# Computational notebook: redesigning a nanobody against a bacterial gamma-glutamylcyclotransferase

The target was a putative gamma-glutamylcyclotransferase from Bacteria; the chain used may be one domain of it. The binder was a nanobody, numbered here sequentially along its chain.

Target sequence: MRPQQGGPMHLFAYGTLMCAEIMQQVAGCLPAQGPATLAGFRRCRLRGEEYPAIVGQPDAVVQGVVYFEVSAAAWQRLDRFEGEMYERRAVQVNGPDGRSLAADTYVIRPAFAPLLLPAEWSYAEFLHTGRQRFAAGYAGFAALKTGQEAER

Starting nanobody: QVQLVETGGGLVQAGGSLRLSCAASGRTSGIYTMAWFRQAPGTEREFVALILRRGGTLYADSVKGRFVISRDNDKNMAYLQMNSLKSEDTAIYYCGAVEGGPGQVGLSASNYIYWGQGTQVTVSS

Predicted complex (target, then binder):
């Protein structure tokens, strides 16, 4: 279920959106951010892709970032960027100050589970070798900007 | 702009095989996902199979184990090998394509921007 209107919701990012340059391109802004962890999930590689997915695993923890107070305009762009493969899900993350906080994150939908690989996705490897391939292969940034100005 | 042209349809007996081809032309360098959909009279377009630029594939349950999607990125082609055909497979088969990355992987026809004109597959008993 989508977050209700009211206050802006936080985003927990565990993959390519941890890269501030990518986040800014996708969302049209760069919200305040800090390190965060999400317990109960494992971060997996996807067959043939530079970006990851998370799946439930009770004993695992995902290291990522939280972006605070993501605007409605930014959420529209993020939803378009993540598309049908993922669904937004409310989660509790351990934030930068060590406190639990509510955030939304993108979890792979079951119909796309056949794309999962058992290997864990590494952000360090992504930054080192995969980022250029991801940026070169992704042609949709212009479509994210069509008809909409991103909030800053 | 991207143009898609399907070929390989025709009449085939139940249990037989056909191979469909989809040729993409024009500004093809951004195409990420190619997919096959089908439409029987009086129905909506139904997802059949998709293939990502780097080879990941997904299939509708109704065709798993019988159909194989593949692609040749150098030739900008996608293929659908259809084996063990049934009368229920009779439909117009459409090739769809979309640019981009993560958000452009989808099972709904609405995720696809470019479409071919379709090729008829008729399976007789």
């Amino acid at each position: 279920m989508r977050p209700q209107q009211g206050g802006p919701m936080h985003l927990f990012a565990y993959g390519t959106l941890m890269c501030a340059e990518i986040m800014q391109q996708v969302a049209g802004c760069l919200p305040a951010q800090g390190p965060a962890t999400l317990a109960g999930f494992r971060r997996c590689r996807l067959r043939g892709e530079e970006y990851p997915a998370i799946v439930g695993q009770p004993d695992a923890v995902v290291q990522g970032v939280v972006y605070f107070e993501v605007s409605a305009a930014a959420w529209q762009r993020l939803d378009r960027f993540e598309g049908e493969m993922y669904e937004r899900r409310a989660v509790q993350v351990n934030g930068p100050d060590g406190r639990s906080l509510a955030a939304d994150t993108y979890v792979i939908r079951p119909a796309f589970a056949p794309l999962l690989l058992p290997a864990e996705w590494s952000y360090a490897e992504f930054l080192h070798t995969g980022r250029q391939r991801f940026a070169a292969g992704y042609a949709g940034f212009a479509a994210l900007k069509t008809g909409q100005e991103a909030e800053r | 702009q991207v143009q898609l042209v399907e070929t390989g349809g025709g009449l085939v007996q139940a249990g037989g095989s056909l191979r469909l081809s989809c040729a993409a032309s024009g500004r093809t360098s951004g195409i990420y996902t190619m997919a096959w959909f089908r439409q029987a009279p009086g129905t909506e377009r139904e997802f059949v199979a998709l293939i990502l630029r780097r080879g990941g594939t997904l299939y509708a349950d109704s065709v798993k184990g019988r159909f194989v999607i593949s692609r040749d990125n150098d030739k900008n082609m996608a293929y659908l090998q259809m084996n063990s055909l049934k009368s229920e497979d009779t439909a117009i088969y459409y090739c769809g394509a979309v640019e981009g990355g993560p958000g452009q992987v989808g099972l709904s026809a609405s995720n696809y921007i470019y479409w071919g004109q379709g090729t008829q597959v008729t399976v007789s008993s």

The site on the target joined two kinds of surface. Glu49, Glu50 and Glu84 supplied negative charge, with Arg133 as a positive neighbor. Phe112, Pro114 and Leu115 formed a nonpolar patch, and Tyr51, Phe81 and Tyr138 added aromatic surface. In the starting model, the binder's Arg54 paired with target Glu50, its Leu58 covered the nonpolar patch, and its third loop (CDR3) lay along Phe81, Glu84 and Phe112.

Structures and outcomes alike are computed, not measured, so experiments might show different binding effects.

## 1. Gly30 to Ser and Leu107 to Pro

Gly30, in CDR1, had no steady target contact. Leu107, in CDR3, made a backbone hydrogen bond to target Glu84 and packed its side chain against Phe112. The paired substitutions were predicted to be strongly damaging, and the current lead stayed as it was. Neither new residue could be placed reliably. Proline lacks the backbone N–H of other residues and is rigid, which may have disturbed this stretch, though the pair was not separated.

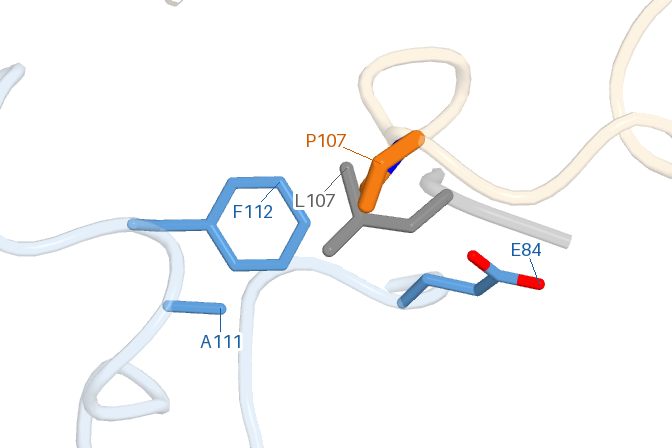
Leu107 to Pro, with the old side chain in gray, the new one in orange and target residues Glu84, Ala111 and Phe112 in blue. Here and below, any dashes link polar atoms that lie close in one sampled model; only those that persist from model to model count as bonds in the text.

## 2. Pro102 to Val and Gly106 to Ser

Both positions are in CDR3. Pro102 packed against target Tyr51, Phe81, Phe134 and Tyr138, while Gly106 only skimmed Glu84 and Phe112. The modelled interaction got much stronger, and both substitutions were carried forward. Val102 now rested on Leu144, and Ser106 hydrogen-bonded to Glu84. The backbone bond between Gly103 and Phe81 disappeared. Serine's polar side chain plausibly suited the acidic Glu84, but the contacts do not fully account for so large a gain.

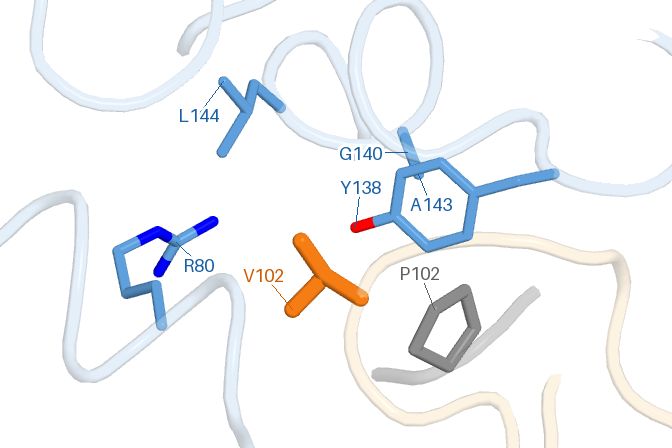
Pro102 to Val, with the old binder laid onto the new pose and target residues including Arg80, Tyr138 and Leu144 drawn.

## 3. Thr33 to Val

Thr33, in CDR1, had no steady contact with the target. This single substitution was computed to be favorable, by a plain margin, and Val33 joined the current lead. It touched nothing on the target either, but the binder's pose shifted: Val102 now packed on Tyr51 and Phe81, and Gly103 regained its backbone bond with Phe81. Any benefit was therefore probably indirect; the contacts do not show how Val33 produced it.

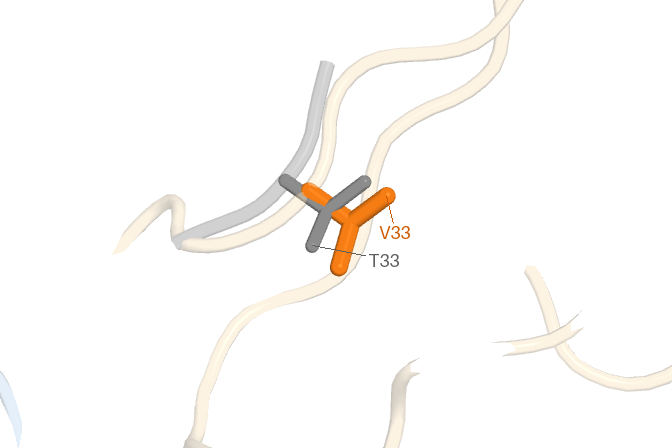
Thr33 to Val, a position with no target residue close enough to be drawn.

## 4. Val105 to Gly and Leu107 to Pro

In CDR3, Val105 packed on target Met85 and Phe112, next to Leu107 with its backbone bond to Glu84 and its packing on Phe112. The modelled interface deteriorated severely, so both substitutions were dropped. Neither residue settled into a dependable position. Glycine has no side chain with which to cover Met85 and Phe112, a likely part of the loss, although proline arrived at the same time.

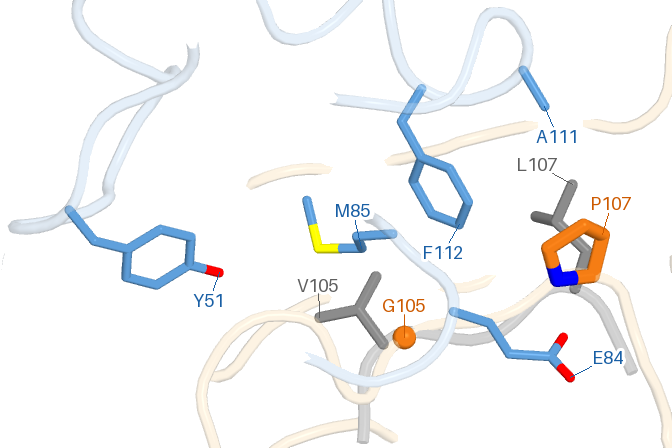
Val105 to Gly and Leu107 to Pro, with target residues Tyr51, Glu84, Met85, Ala111 and Phe112.

## 5. Arg54 to Ser and Leu107 to Phe

Arg54, in CDR2, formed a salt bridge with target Glu50 and a side-chain hydrogen bond to the backbone of Gly48, despite the like charge of nearby Arg133. Leu107 held its usual contacts with Glu84 and Phe112. This variant was computed to be highly unfavorable and was not kept. Ser54 bonded to Glu49 and the backbone of Arg47, while Phe107 packed on Ala111 and Phe112 without the backbone bond to Glu84. Uncharged serine could not replace the salt bridge, which may explain part of the drop.

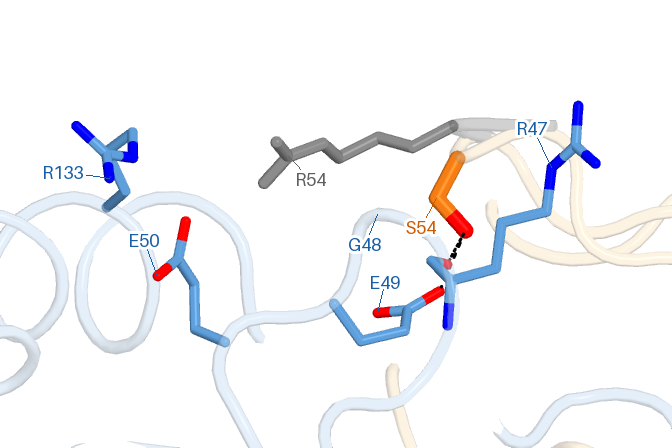
Arg54 to Ser, with target residues Arg47, Gly48, Glu49, Glu50 and Arg133.

## 6. Val102 to Pro and Ser106 to Glu

Val102 packed on target Tyr51 and Phe81, and Ser106 hydrogen-bonded to Glu84. Together the substitutions were predicted to be severely damaging, leaving the current lead unchanged. The model gave no trustworthy position for either new residue. A negative Glu106 would probably be repelled by Glu84, but the return of proline at 102 may also have contributed.

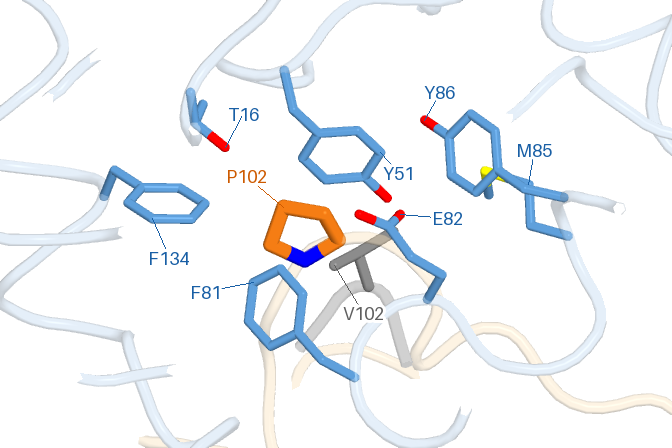
Val102 to Pro, with target residues including Tyr51, Phe81, Met85 and Phe134.

## 7. Leu107 to Tyr

Leu107 was tested alone, starting from its backbone bond to target Glu84 and its packing on Phe112. The modelled interaction became far weaker, and leucine was retained. Tyr107 packed on Ala111 and Phe112, and its side chain bonded to the backbone of Ala111, but the backbone bond to Glu84 was gone. Val102 also gained contact with Phe134. Tyrosine's greater bulk may have cost more in fit than its added contacts returned.

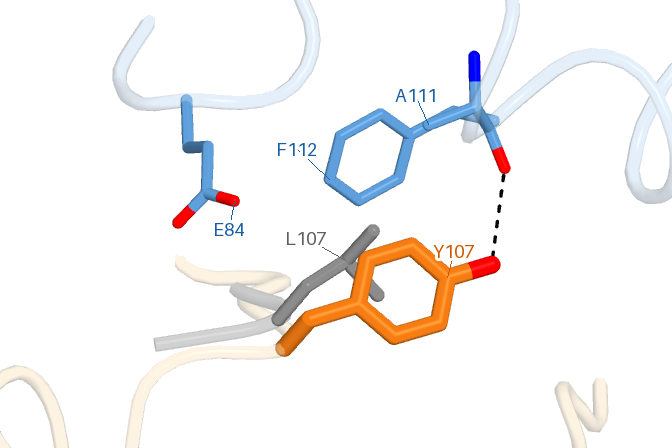
Leu107 to Tyr, with target residues Glu84, Ala111 and Phe112.

## 8. Arg53 to Gln and Ser106 to Thr

Arg53, in CDR2, had no steady target contact, whereas Ser106 was hydrogen-bonded to target Glu84. The pair was computed to be plainly unfavorable, and neither substitution was adopted. Gln53 still lacked a steady contact, and Thr106 kept the bond to Glu84. The listed contacts leave this decline unexplained.

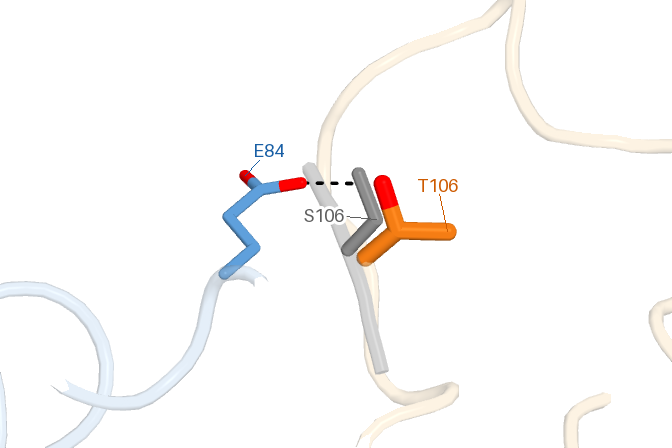
Ser106 to Thr, with target residue Glu84.

## 9. Arg54 to Lys and Ser106 to Arg

Arg54 was again the partner of target Glu50 and Gly48, and Ser106 that of Glu84. The modelled interface deteriorated sharply, so the current lead kept Arg54 and Ser106. Neither replacement had a dependable position. Both carry positive charge near acidic residues, so charge alone does not explain the result; the much larger side chain at 106 may have fitted poorly.

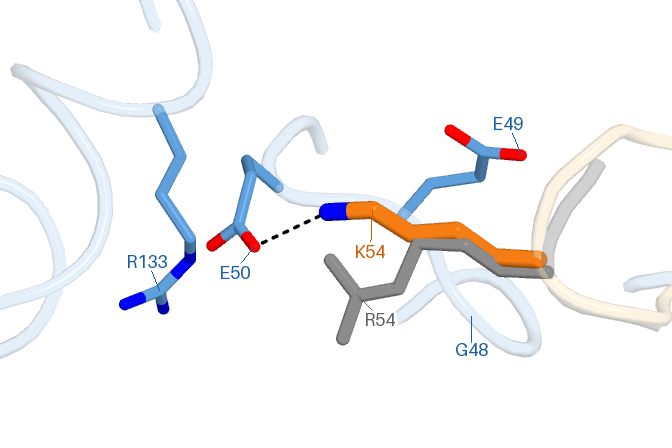
Arg54 to Lys, with target residues Gly48, Glu49, Glu50 and Arg133.

## 10. Arg54 to Tyr and Leu107 to His

The starting contacts were Arg54 with target Glu50 and Gly48, and Leu107 with Glu84 and Phe112. A large predicted loss followed, and both substitutions were rejected. Neither new side chain was placed with any certainty. Tyrosine cannot supply arginine's positive charge opposite Glu50, a plausible factor, but the histidine substitution prevents a clean assignment.

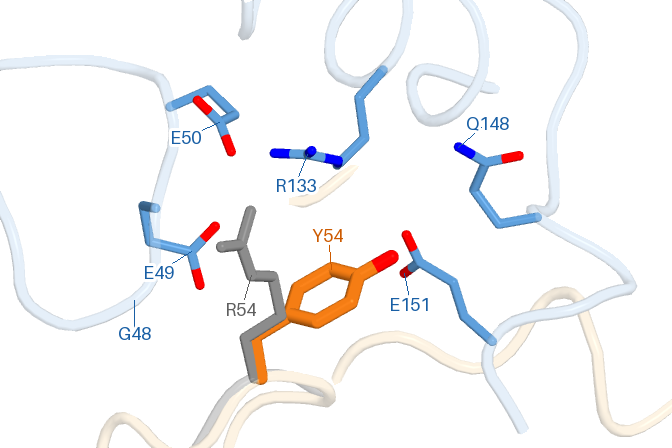
Arg54 to Tyr, laid onto the earlier design's pose, with target residues including Gly48, Glu50 and Arg133.

## 11. Tyr32 to His and Thr57 to Leu

Tyr32, in CDR1, hydrogen-bonded to target Glu49 and Tyr51 and packed on Glu49. Thr57, in CDR2, lay at the edge of contact with Leu115. The combination was predicted to be moderately damaging and was set aside. His32 kept only the bond to Glu49, Leu57 remained marginal, and the pose moved. Histidine's smaller ring may have covered less surface than tyrosine.

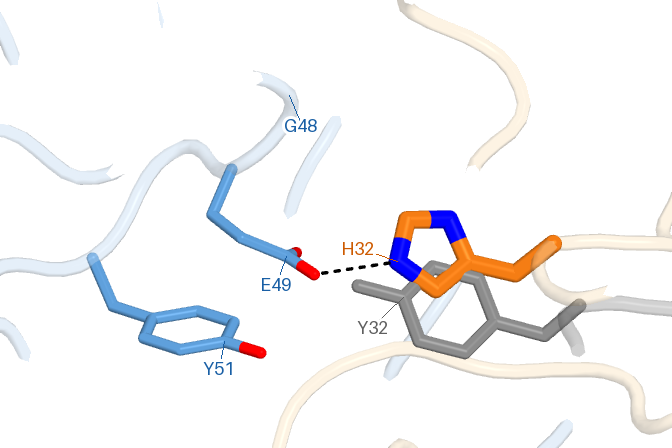
Tyr32 to His, with target residues Gly48, Glu49 and Tyr51.

## 12. Thr57 to Leu and Ser108 to Lys

Thr57 sat at the margin of target Leu115, and Ser108, in CDR3, was similarly marginal to Glu84. The modelled interaction got plainly stronger, and both substitutions entered the current lead. Leu57 still made only slight contact with Leu115, while Lys108 packed on Glu84. Opposite charges at 108 and Glu84 offer a likely reason, though the pair does not isolate lysine's effect.

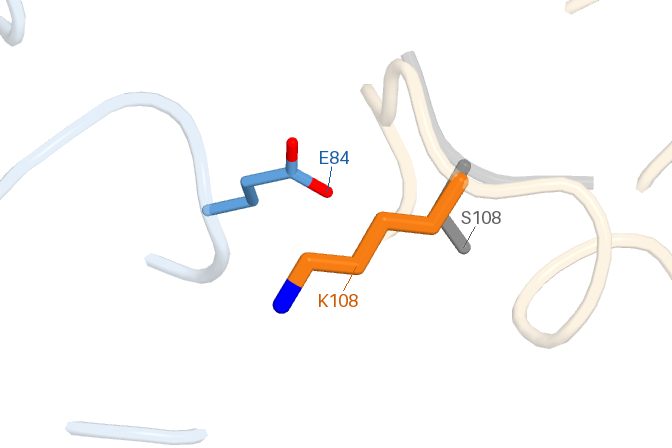
Ser108 to Lys, with target residue Glu84.

## 13. Gly100 to Glu

Gly100, in CDR3, lightly approached target Gly137, Ala139 and Gly140. On its own, this substitution was computed to be clearly unfavorable, and glycine stayed. Glu100 packed on Gly137, and Val102 added a contact with Tyr138. These gains do not explain the poorer prediction.

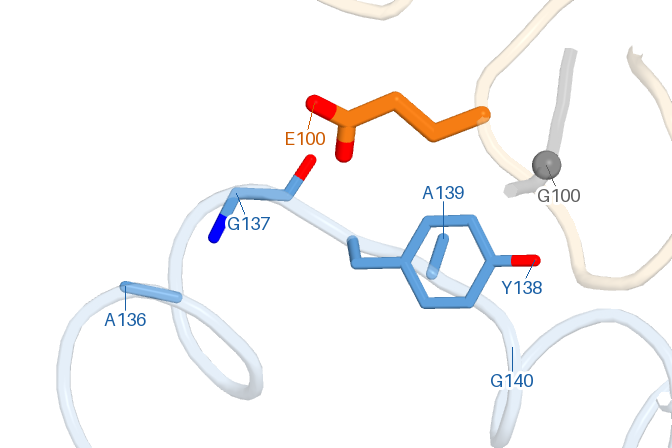
Gly100 to Glu, with target residues Ala136, Gly137, Tyr138, Ala139 and Gly140.

## 14. Leu58 to Asp and Lys108 to Asp

Leu58, in CDR2, packed on target Phe112, Pro114 and Leu115, and Lys108 packed on Glu84. The modelled interaction weakened drastically, and neither aspartate was kept. Both lacked a reliable placement. The likely problem was negative charge, set against a nonpolar patch at 58 and near acidic Glu84 at 108.

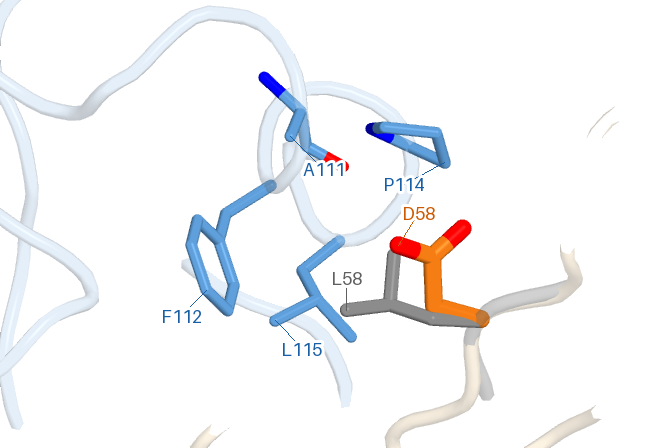
Leu58 to Asp, laid onto the earlier design's pose, with target residues Ala111, Phe112, Pro114 and Leu115.

## 15. Val102 to Trp and Lys108 to His

Val102 packed on target Tyr51, Phe81 and Tyr86; Lys108 lay against Glu84. Despite its larger side chain at 102, the variant was predicted to be strongly damaging and was discarded. Trp102 reached more residues, including Glu82, Phe134 and Tyr138, and formed new hydrogen bonds at Phe81 and Glu82. However, His108 only grazed Glu84, and two bonds vanished: Arg54 to the backbone of Arg133, and Gly103 to Phe81. Tryptophan's size may have disturbed that arrangement.

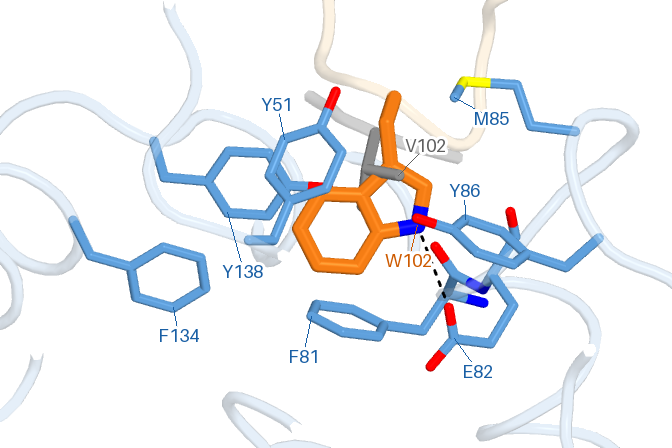
Val102 to Trp, with target residues including Tyr51, Phe81, Glu82 and Tyr138.

## 16. Arg54 to Ser and Gly103 to Asp

Arg54 held its salt bridge with target Glu50 and a side-chain bond to the backbone of Arg133, while Gly103 shared a backbone bond with Phe81. The modelled interface became much poorer, and the current lead was unchanged. Ser54 bonded to Glu49 and the backbone of Arg47; Asp103 made a backbone bond to Tyr138 instead. Val102 gained Met85 and Tyr138 but lost Phe81. Loss of arginine's charge opposite Glu50 probably mattered, though the effects were not separated.

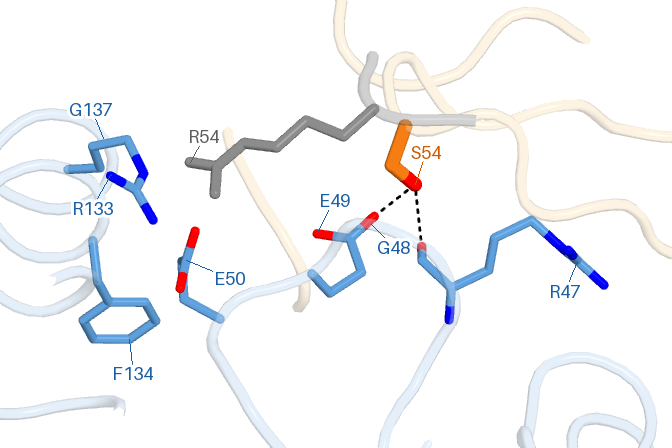
Arg54 to Ser, with target residues including Arg47, Glu49, Glu50 and Arg133.

## 17. Leu52 to Ile and Gly101 to Glu

Leu52, in CDR2, packed on target Leu115, and Gly101, in CDR3, lightly met Tyr138. The two substitutions were computed to be highly unfavorable together, and both were refused. Ile52 still packed on Leu115, and Glu101 made only slight contact with Arg133. As the pose shifted, Gln104 bonded to the backbone of Phe81, but Arg54 lost its bond to Arg133, Val102 left Phe81, and Gly103 lost its backbone bond there. Those losses fit the decline without showing which substitution caused it.

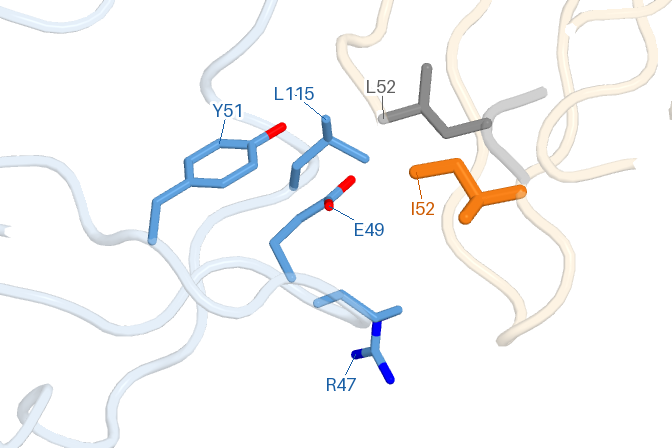
Leu52 to Ile, with target residues Arg47, Glu49, Tyr51 and Leu115.

## 18. Gly56 to Pro and Leu107 to Pro

Gly56, in CDR2, was marginal to target Arg47 and Leu115; Leu107 retained its backbone bond to Glu84 and packing on Phe112. The double substitution was predicted to be severely damaging and was not carried forward. Neither proline was dependably positioned. Their rigidity may have been poorly tolerated in these loops, but the individual contributions remain unknown.

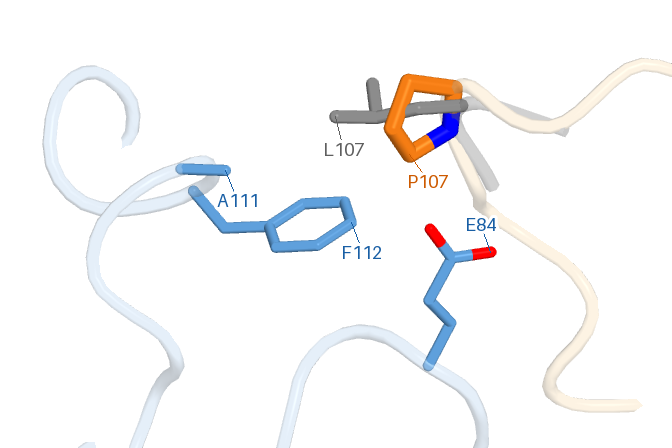
Leu107 to Pro, laid onto the earlier design's pose, with target residues Glu84, Ala111 and Phe112.

## The overall best and what this target wants

The overall best was the lead from the twelfth trial, carrying Val33, Leu57, Val102, Ser106 and Lys108. It was predicted to be far better than the starting nanobody.

Final nanobody: QVQLVETGGGLVQAGGSLRLSCAASGRTSGIYVMAWFRQAPGTEREFVALILRRGGLLYADSVKGRFVISRDNDKNMAYLQMNSLKSEDTAIYYCGAVEGGVGQVSLKASNYIYWGQGTQVTVSS

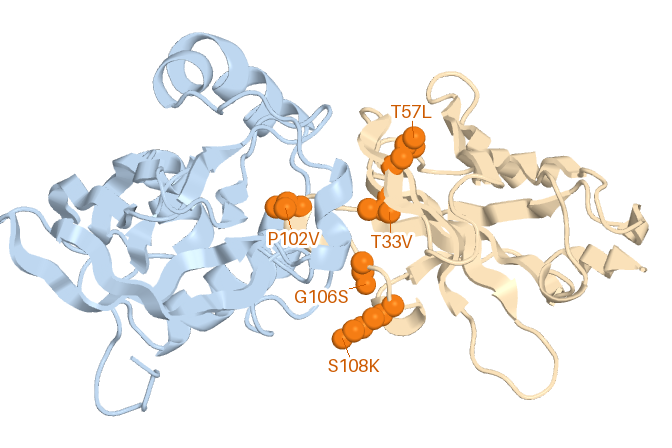
The whole final complex, with the target in pale blue, the binder in pale orange and the side chains that differ from the start as orange spheres.

The predictions favor a binder that answers the target's acidic and nonpolar regions separately. At 54, arginine opposite Glu50 was preferred; serine, lysine and tyrosine all came in strongly unfavorable pairs, so positive charge alone may not suffice. Near Glu84, the favored combination was a small serine at 106 and a positively charged lysine at 108. Threonine at 106 kept the bond to Glu84 yet belonged to a poorer variant, so that bond is no guarantee.

For the nonpolar surface, leucine at 52 and 58 and valine at 105 are the choices to keep, with the caution that their replacements were tested only in pairs. Leucine at 107 has firmer support: tyrosine was strongly unfavorable alone, and proline, phenylalanine and histidine appeared only in failing pairs. At 102, moderately sized valine was favored over proline and tryptophan, again in paired tests.

Tyrosine at 32 and glycine at 103 are also worth preserving for their contacts with Glu49, Tyr51 and Phe81. Valine at 33 was favorable alone without touching the target, whereas glutamate at 100 was unfavorable alone despite gaining a contact. The predictions advise against negative charge near Glu84, proline at 107, and judging a substitution by its number of new contacts.